Student: The target is a Type VI secretion protein from unclassified Alphaproteobacteria.

Target sequence: MLRATAPLVAISAMLSLACAPANARDCGTWNASMQELEEGRAMVASVCSDDDGGLSYLEARCFPPGLNIRFVPRDDGDYNNFKGDLIFETEQYHRLVFVTYEGLDGAFAAYLPFGHPAIEMMKGGKSIIVSAEGGTVPARSFKLGGTRQALEKLEKSCQR

Starting minibinder: DRRREREDLEDVKYYFDALIQLYKAKKAGEPNNEDIVYYIYKQLAALMKGLSEEDKERARERFEKKLEELDEGDRSKVIENYEEYVLLQ

Computed backbone of the complex, before any changes:
């Protein structure tokens, strides 16, 4: 017969020091992984921006026959009812992408069918800037490292 | 601005193709897809509005060809919704 003598308290009262935003992460490479969304588990491909320390992000969710592309600038702007074009720009291409603002998530969202040139331009190049004409939405820069791999993994995951 | 980045005519093609694919897969009537089908029609309305009359005619011709890929019942639904959401806007 064996006795456990003393459980040691693992909880530290100093975890308040870990209040740094959980969004501070390496923004060098796109990642595609399963995430828990309000709609259930789904694969999400995303990258953060170094422009604000990794708080803002660009992400793709699969919604066949296309992708839901979401730009989240994490600014303090009030964009209720915003509908309009954002500029997606790389060194070689730029493209207007129509978005609507989803206030609950702070996201400018677009639906792009598979093969749409705006998806395809993100699969190449080194970086993309998302902005609005006249500066009405803050511009954010995103690296495109690993984008082809992440977006193609995402597309494959929902090809049915 | 005529750059209207990526000719709206080409974008119309991608949205028509997506709509047709949803119907051919028998997914357009599913509750999970109602919002995306409606979004596609609203996007088509916005894109068609920006086209020249010549490009509107090209888009219509392509649309009519794509509709031939659907059975008669689905084709009628698409035409009715297109008239309501795209033409009447």
């Amino acid at each position: 017969m064996l006795r456990a003598t003393a459980p040691l308290v693992a909880i530290s009262a100093m975890l308040s020091l870990a209040c740094a935003p959980a969004n501070a992460r390496d923004c060098g490479t796109w990642n595609a992984s399963m995430q828990e969304l309000e709609e259930g588990r789904a694969m999400v491909a995303s990258v953060c921006s170094d422009d604000d320390g990794g708080l803002s992000y660009l992400e793709a969710r699969c919604f066949p026959p296309g992708l839901n592309i979401r730009f989240v600038p994490r600014d303090d702007g009030d964009y209720n009812n915003f509908k309009g074009d954002l500029i997606f720009e790389t060194e070689q291409y730029h493209r207007l992408v129509f978005v609507t603002y989803e206030g609950l998530d702070g996201a400018f969202a677009a639906y792009l069918p598979f093969g749409h040139p705006a998806i395809e331009m993100m699969k190449g190049g080194k970086s993309i800037i998302v902005s609005a004409e006249g500066g009405t939405v803050p511009a954010r820069s995103f690296k495109l490292g690993g984008t082809r791999q992440a977006l193609e993994k995402l597309e494959k995951s929902c090809q049915r | 601005d005529r750059r209207r980045e990526r000719e709206d005519l080409e974008d119309v093609k991608y949205y028509f193709d997506a709509l047709i694919q949803l119907y051919k897969a028998k997914k357009a009537g599913e509750p999970n897809n109602e919002d995306i089908v409606y979004y596609i029609y609203k996007q088509l309305a916005a894109l068609m509005k920006g086209l020249s009359e010549e490009d509107k005619e090209r888009a219509r011709e392509r649309f009519e060809k794509k509709l031939e890929e659907l059975d008669e019942g689905d084709r009628s639904k698409v035409i009715e919704n297109y008239e309501e959401y795209v033409l009447l806007q």

Tutor: All structures and outcomes here are computational predictions, judged at the binding interface rather than measured.

Student: Is a mutant with R6G, E10M and A18E predicted to gain or lose affinity?

Tutor: It is predicted to lose a great deal, so the starting design remains the baseline. On the binder's first helix, R6 grazes target R95, E10 has no lasting contact, and A18 rests against target P113. The mutant cannot be placed on the target with confidence. A long, charged glutamate may fit poorly against the proline, but none of the mutations can be blamed alone.

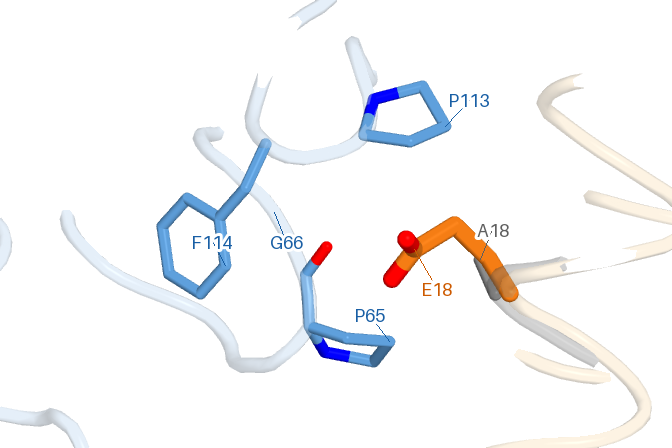
A18E laid onto the earlier pose, with the old side chain gray, the new one orange, and target P65, G66, P113 and F114 blue. Each close-up shows one of several predicted models, with close polar atoms joined by dashes; the text follows the consensus of the predictions, so the two can differ.

Student: Does K42E undermine what the baseline already does well?

Tutor: No, it builds on it, with a large predicted gain, and joins the baseline. K42, on the binder's second helix, has no stable partner. Glutamate forms a salt bridge with target K83 and lies against target F98. Reversing the charge plausibly turns repulsion between lysines into attraction.

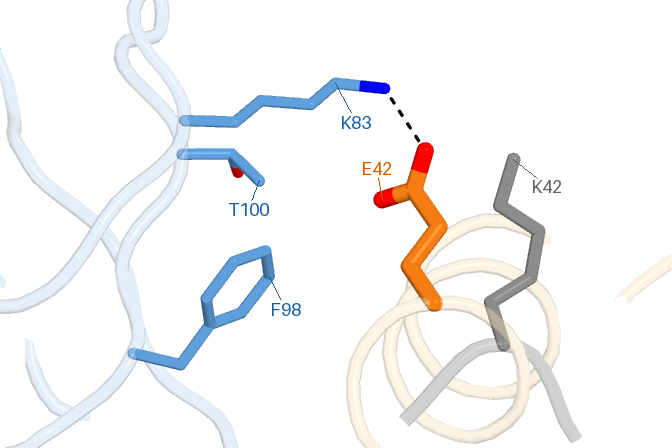
K42E with target K83, F98 and T100.

Student: Does N32Y weaken or strengthen the binder's modelled grip?

Tutor: It strengthens the predicted grip and is kept. In a binder loop, N32 only brushes target F63, and tyrosine finds no consistent contact. Elsewhere, binder Q43 gains a hydrogen bond to the backbone of target F98, and binder Y15 and Y39 meet target H116 and F63, respectively. However, binder E7 loses its salt bridge to target R95, and binder D11 leaves H116. The benefit appears indirect.

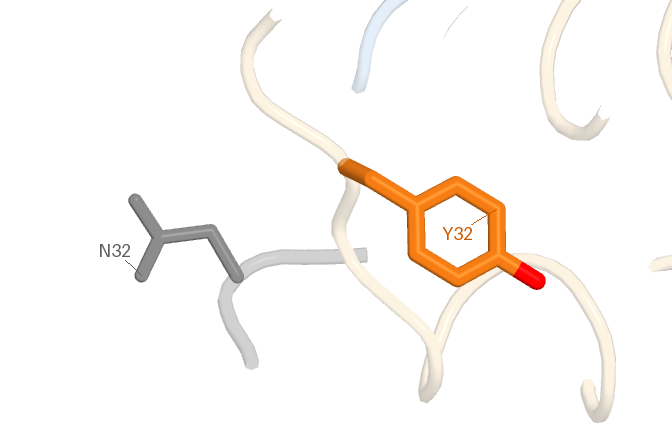
N32Y, with the old binder laid onto the new pose and no target residue near enough to draw.

Student: Is A46V predicted to gain or lose affinity?

Tutor: It is expected to lose affinity, so alanine stays. Both side chains touch target F98 from the second helix, but binder Q43 loses its hydrogen bond to that residue's backbone. Valine branches close to the main chain, which may disturb the local fit.

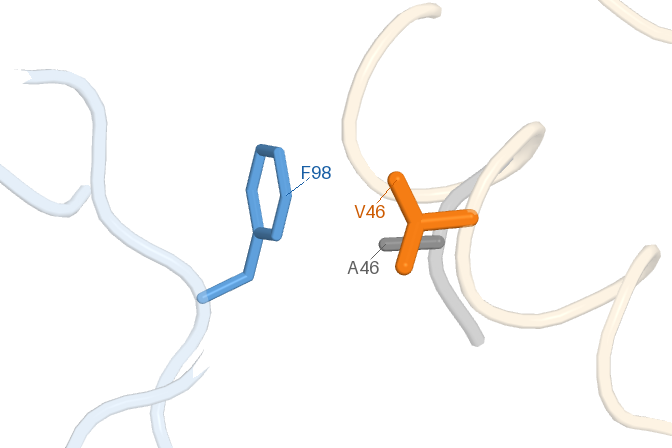
A46V with target F98.

Student: Does A18L undermine the baseline?

Tutor: Yes, predicted binding falls sharply, and it is dropped. Alanine sits against target P113, whereas leucine meets target F63 in a shifted pose. Binder D11 loses its salt bridge to target R95, and binder D35 approaches the similarly charged target E102. The space beside P113 seems too small for leucine.

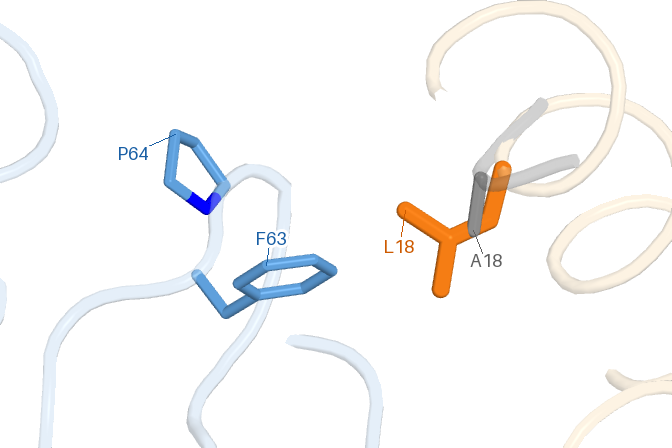
A18L with target F63 and P64, the old binder laid onto the new pose.

Student: Does Y14I loosen or tighten the predicted grip?

Tutor: It loosens the modelled grip greatly, so tyrosine stays. From the first helix, Y14 spreads over target P113, G115, H116 and P117. Isoleucine keeps the others but loses G115, and gains elsewhere do not compensate. A broad ring probably covers this stretch better than a short, branched chain.

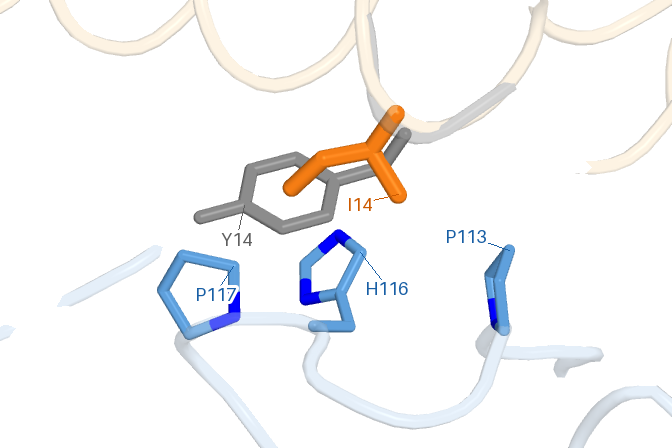
Y14I with target P113, H116 and P117, the old binder laid onto the new pose.

Student: Are D11K, Y14F and Q43N together expected to gain or lose affinity?

Tutor: They are predicted to lose a lot, and none is kept. Lysine at 11 gives up the salt bridge with target R95 and bonds to the backbone of target L96. Phenylalanine preserves the packing at 14, while the shorter asparagine at 43 loses the backbone bond and hardly reaches target F98. The pose shifts, and binder Y15 leaves target Y111. A positive charge near R95 is a plausible cause, though not an isolated one.

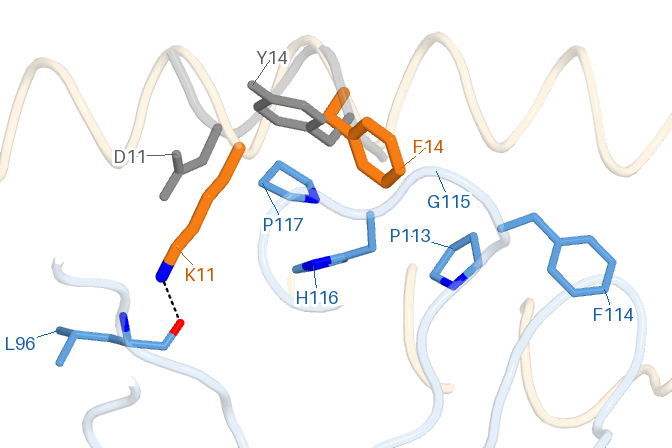
Y14F and D11K with target L96 and P113 through P117, the old binder laid onto the new pose.

Student: Does E7N undercut what the baseline does well?

Tutor: No, it is predicted to keep pace, and the baseline retains E7. That first-helix glutamate leans on target R95, which asparagine only skims. A new backbone hydrogen bond between binder E5 and target H94 may offset the loss.

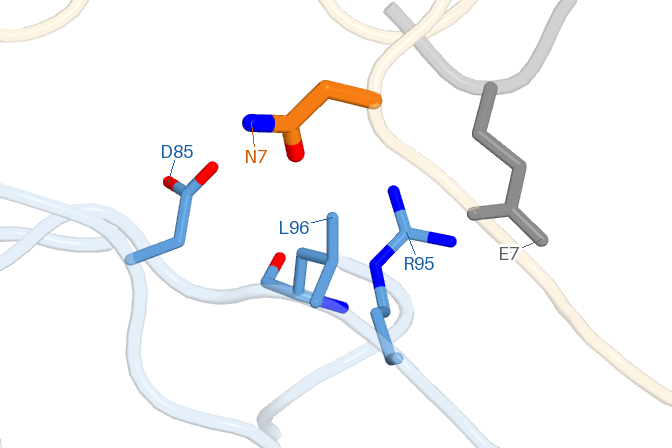
E7N with target D85, R95 and L96, the old binder laid onto the new pose.

Student: Do R3L and D11Q weaken or strengthen the computed grip?

Tutor: They weaken it greatly in the prediction and are discarded. Binder R3 hydrogen-bonds to target H94, and binder D11 pairs with target R95. Neither replacement holds a contact. Losing these polar links along the first helix probably matters, though their shares cannot be separated.

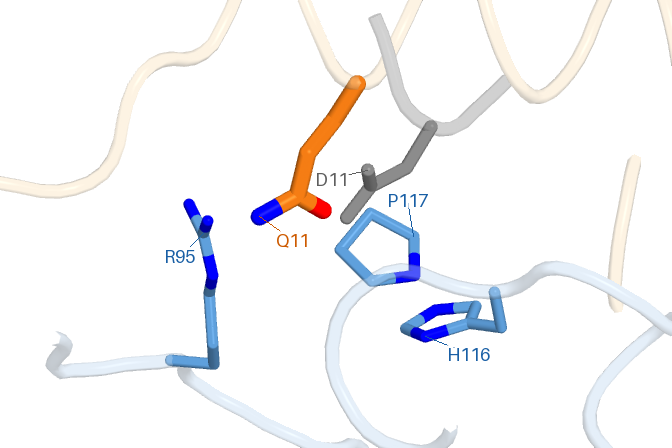
D11Q with target R95, H116 and P117.

Student: Is the mutant with Y14V, L22V and L44I predicted to gain or lose affinity?

Tutor: It is expected to lose heavily, so the baseline stands. Valine at 14 reaches only target P113, giving up G115, H116 and P117. Binder position 22 still touches target P65, and position 44 has no regular contact either way. The lost coverage echoes Y14I, although the other mutations may contribute.

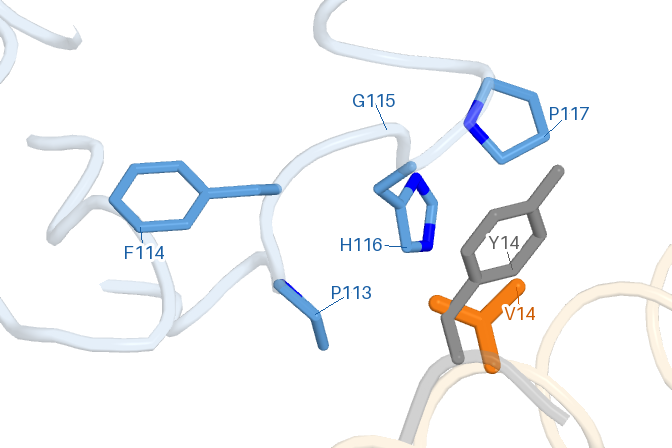
Y14V with target P113, F114, G115, H116 and P117.

Student: Do R4L and E42D undermine the baseline?

Tutor: Yes, predicted binding declines, and both are left behind. Near the start of the binder's first helix, position 4 trades target L96 for H94. Aspartate at 42 still forms the salt bridge with target K83. Its shorter reach or the altered packing at 4 could be responsible; the contacts do not settle it.

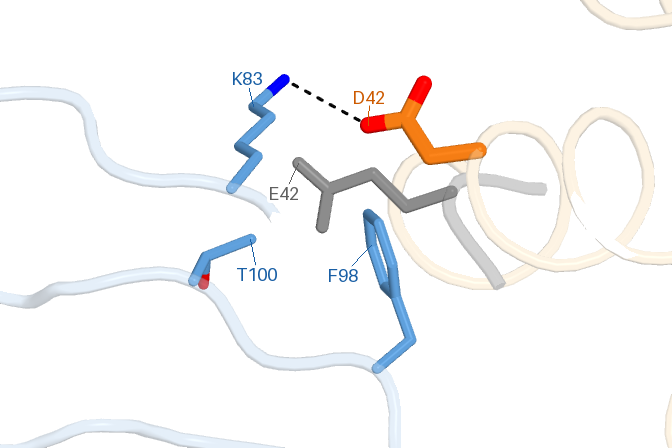
E42D with target K83, F98 and T100.

Student: Does D11L weaken or strengthen the modelled hold on the target?

Tutor: Neither, the predicted hold is essentially unchanged, and D11 stays. Leucine exchanges the salt bridge with target R95 for nonpolar contact with target P113, in a different pose. The bridge thus seems dispensable if the binder can settle another way.

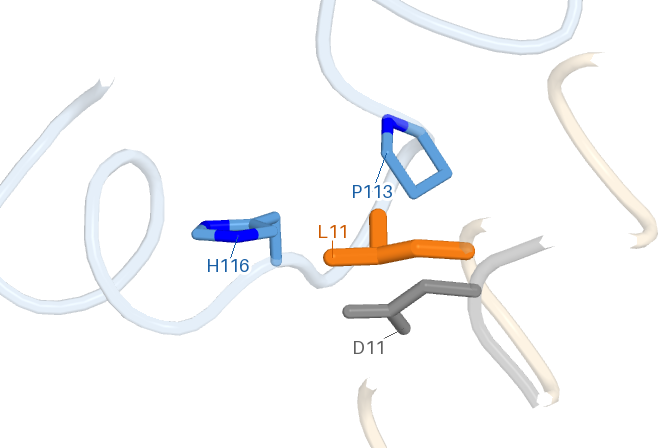
D11L with target P113 and H116, the old binder laid onto the new pose.

Student: Is the mutant with A46H and R60I expected to gain or lose affinity?

Tutor: It is predicted to gain affinity, and both mutations enter the baseline. Histidine keeps alanine's contact with target F98 and adds a hydrogen bond to target D85, which valine's side chain cannot offer. Binder E10 also gains a salt bridge with target R95, and binder Y14 bonds to the backbone of target G115. Position 60, on the binder's third helix, has no lasting target contact before or after, so histidine is the likelier contributor, though untested alone.

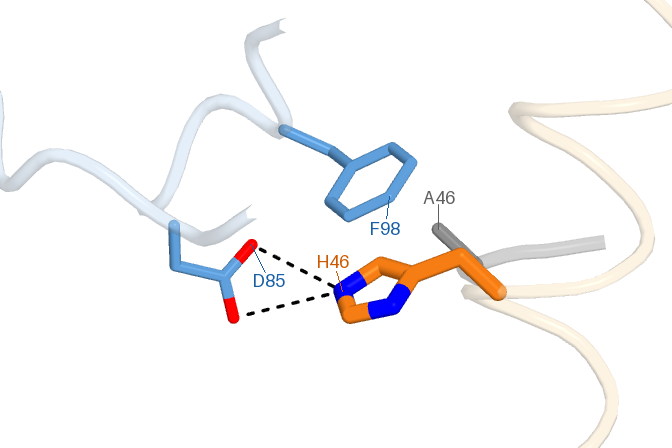
A46H with target D85 and F98.

Student: Do E10D, Y15F and E42D undermine this baseline?

Tutor: Yes, they are expected to bind less well and are not kept. The shorter acid at 10 loses its salt bridge with target R95. Phenylalanine at 15 retains the ring contacts but lacks the hydroxyl that bonds to the backbone of target Y111. Aspartate at 42 holds target K83 but loses target F98. Any of these losses could matter.

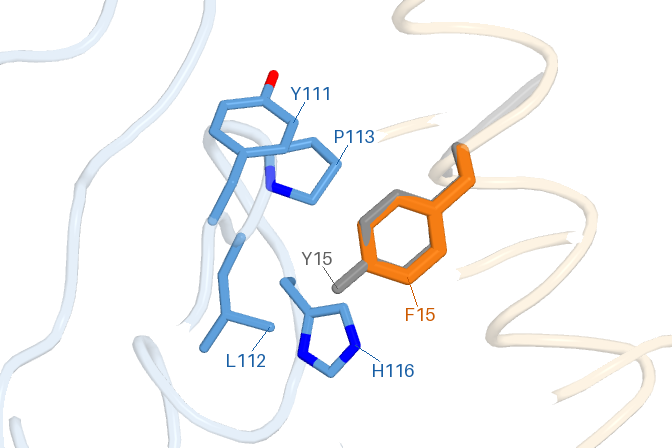
Y15F with target Y111, L112, P113 and H116.

Student: Do E7D, I36V and Y39L loosen or tighten the predicted grip?

Tutor: They tighten the computed grip, and all are carried forward. Aspartate at 7 preserves glutamate's contacts with target R95, including a salt bridge. On the second helix, valine at 36 still touches target F63 and Y111, while position 39 moves from F63 to Y111. Binder D11 gains contact with target H116, and binder E42 slips off target F98. Leucine may fit this aromatic patch better, but the gain belongs to the combination.

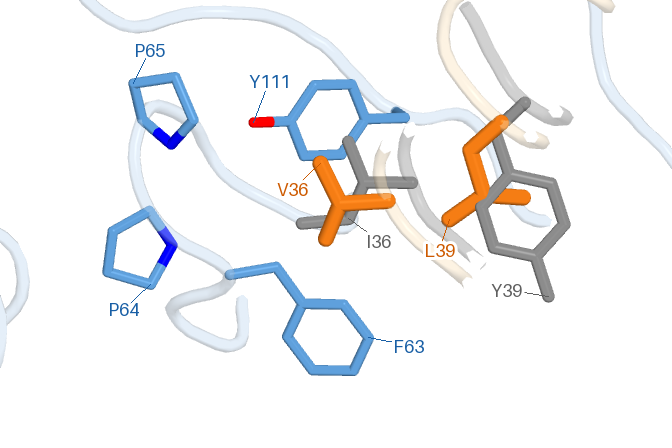
I36V and Y39L with target F63, P64, P65 and Y111.

Student: Is a mutant with D35E and G73E expected to gain or lose affinity?

Tutor: Likely neither; predicted affinity holds, and the baseline is unchanged. Neither original residue engages the target consistently. The longer acid at 35 just grazes target F63, and position 73, on the binder's fourth helix, remains without a partner.

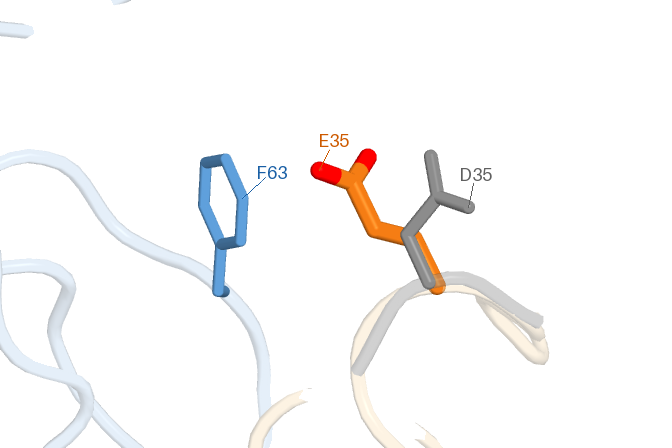
D35E with target F63.

Student: Does Y15I undermine the baseline's strengths?

Tutor: Yes, it lowers predicted affinity, so Y15 stays. Isoleucine still touches target Y111 and P113, but loses target H116 and the hydrogen bond to Y111's backbone. That bond also disappears in the mutant containing Y15F, suggesting that the hydroxyl is useful here.

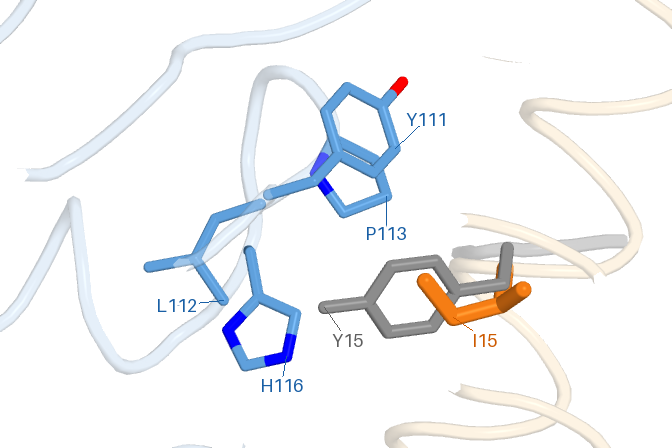
Y15I with target Y111, L112, P113 and H116.

Student: Do E10D and Q43G weaken or strengthen the predicted grip?

Tutor: They weaken the modelled grip and are set aside. Aspartate at 10 loses the salt bridge with target R95 and contact with target P117. Glycine at 43 gives up glutamine's bond to the backbone of target F98 and nearly all its packing there, and may also destabilize the helix. Reach could matter at either position.

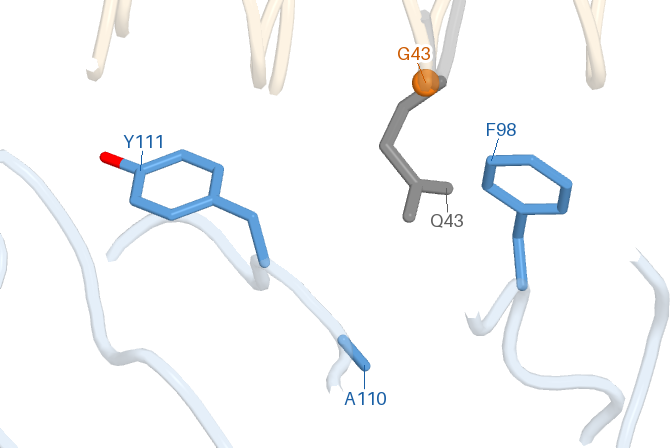
Q43G with target F98, A110 and Y111.

Student: Which design comes out best overall?

Tutor: The one carrying E7D, N32Y, I36V, Y39L, K42E, A46H and R60I. It is predicted to bind far better than the starting design, with a confidently modelled interface.

Final sequence: DRRRERDDLEDVKYYFDALIQLYKAKKAGEPYNEDVVYLIYEQLAHLMKGLSEEDKERAIERFEKKLEELDEGDRSKVIENYEEYVLLQ

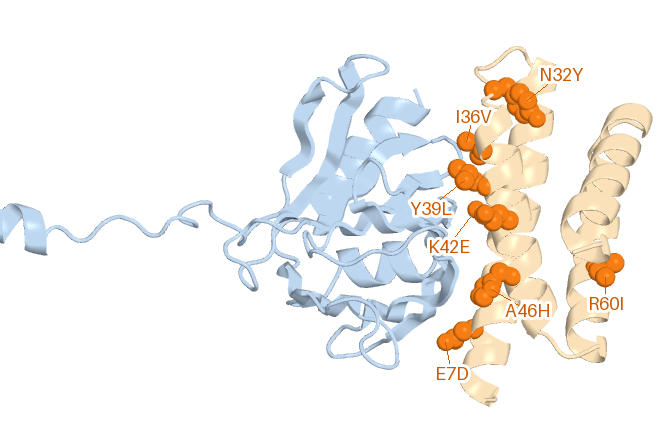
The final complex, with the target pale blue, the binder pale orange, and side chains that differ from the start as orange spheres.

Student: What does this target want from a binder?

Tutor: On the binder's first helix, the predictions favor acids at 7, 10 and 11 around target R95, with glutamate's reach at 10 and some tolerance at 7 and 11. They favor a broad ring at 14 over target P113 and G115 through P117, tyrosine at 15 to bond with the backbone of target Y111, and a small alanine at 18 against P113.

On the second helix, they favor aliphatic side chains at 36, 39 and 40 against target Y111, glutamate at 42 for target K83, glutamine at 43 for the backbone of target F98, and histidine at 46 to reach target D85 and F98.

Single mutations argue against bulk at 18, isoleucine at 14 or 15, lysine at 42 and valine at 46. Less directly, combined mutants warn against lysine or glutamine at 11 and against shortening the side chains at 10, 42 and 43.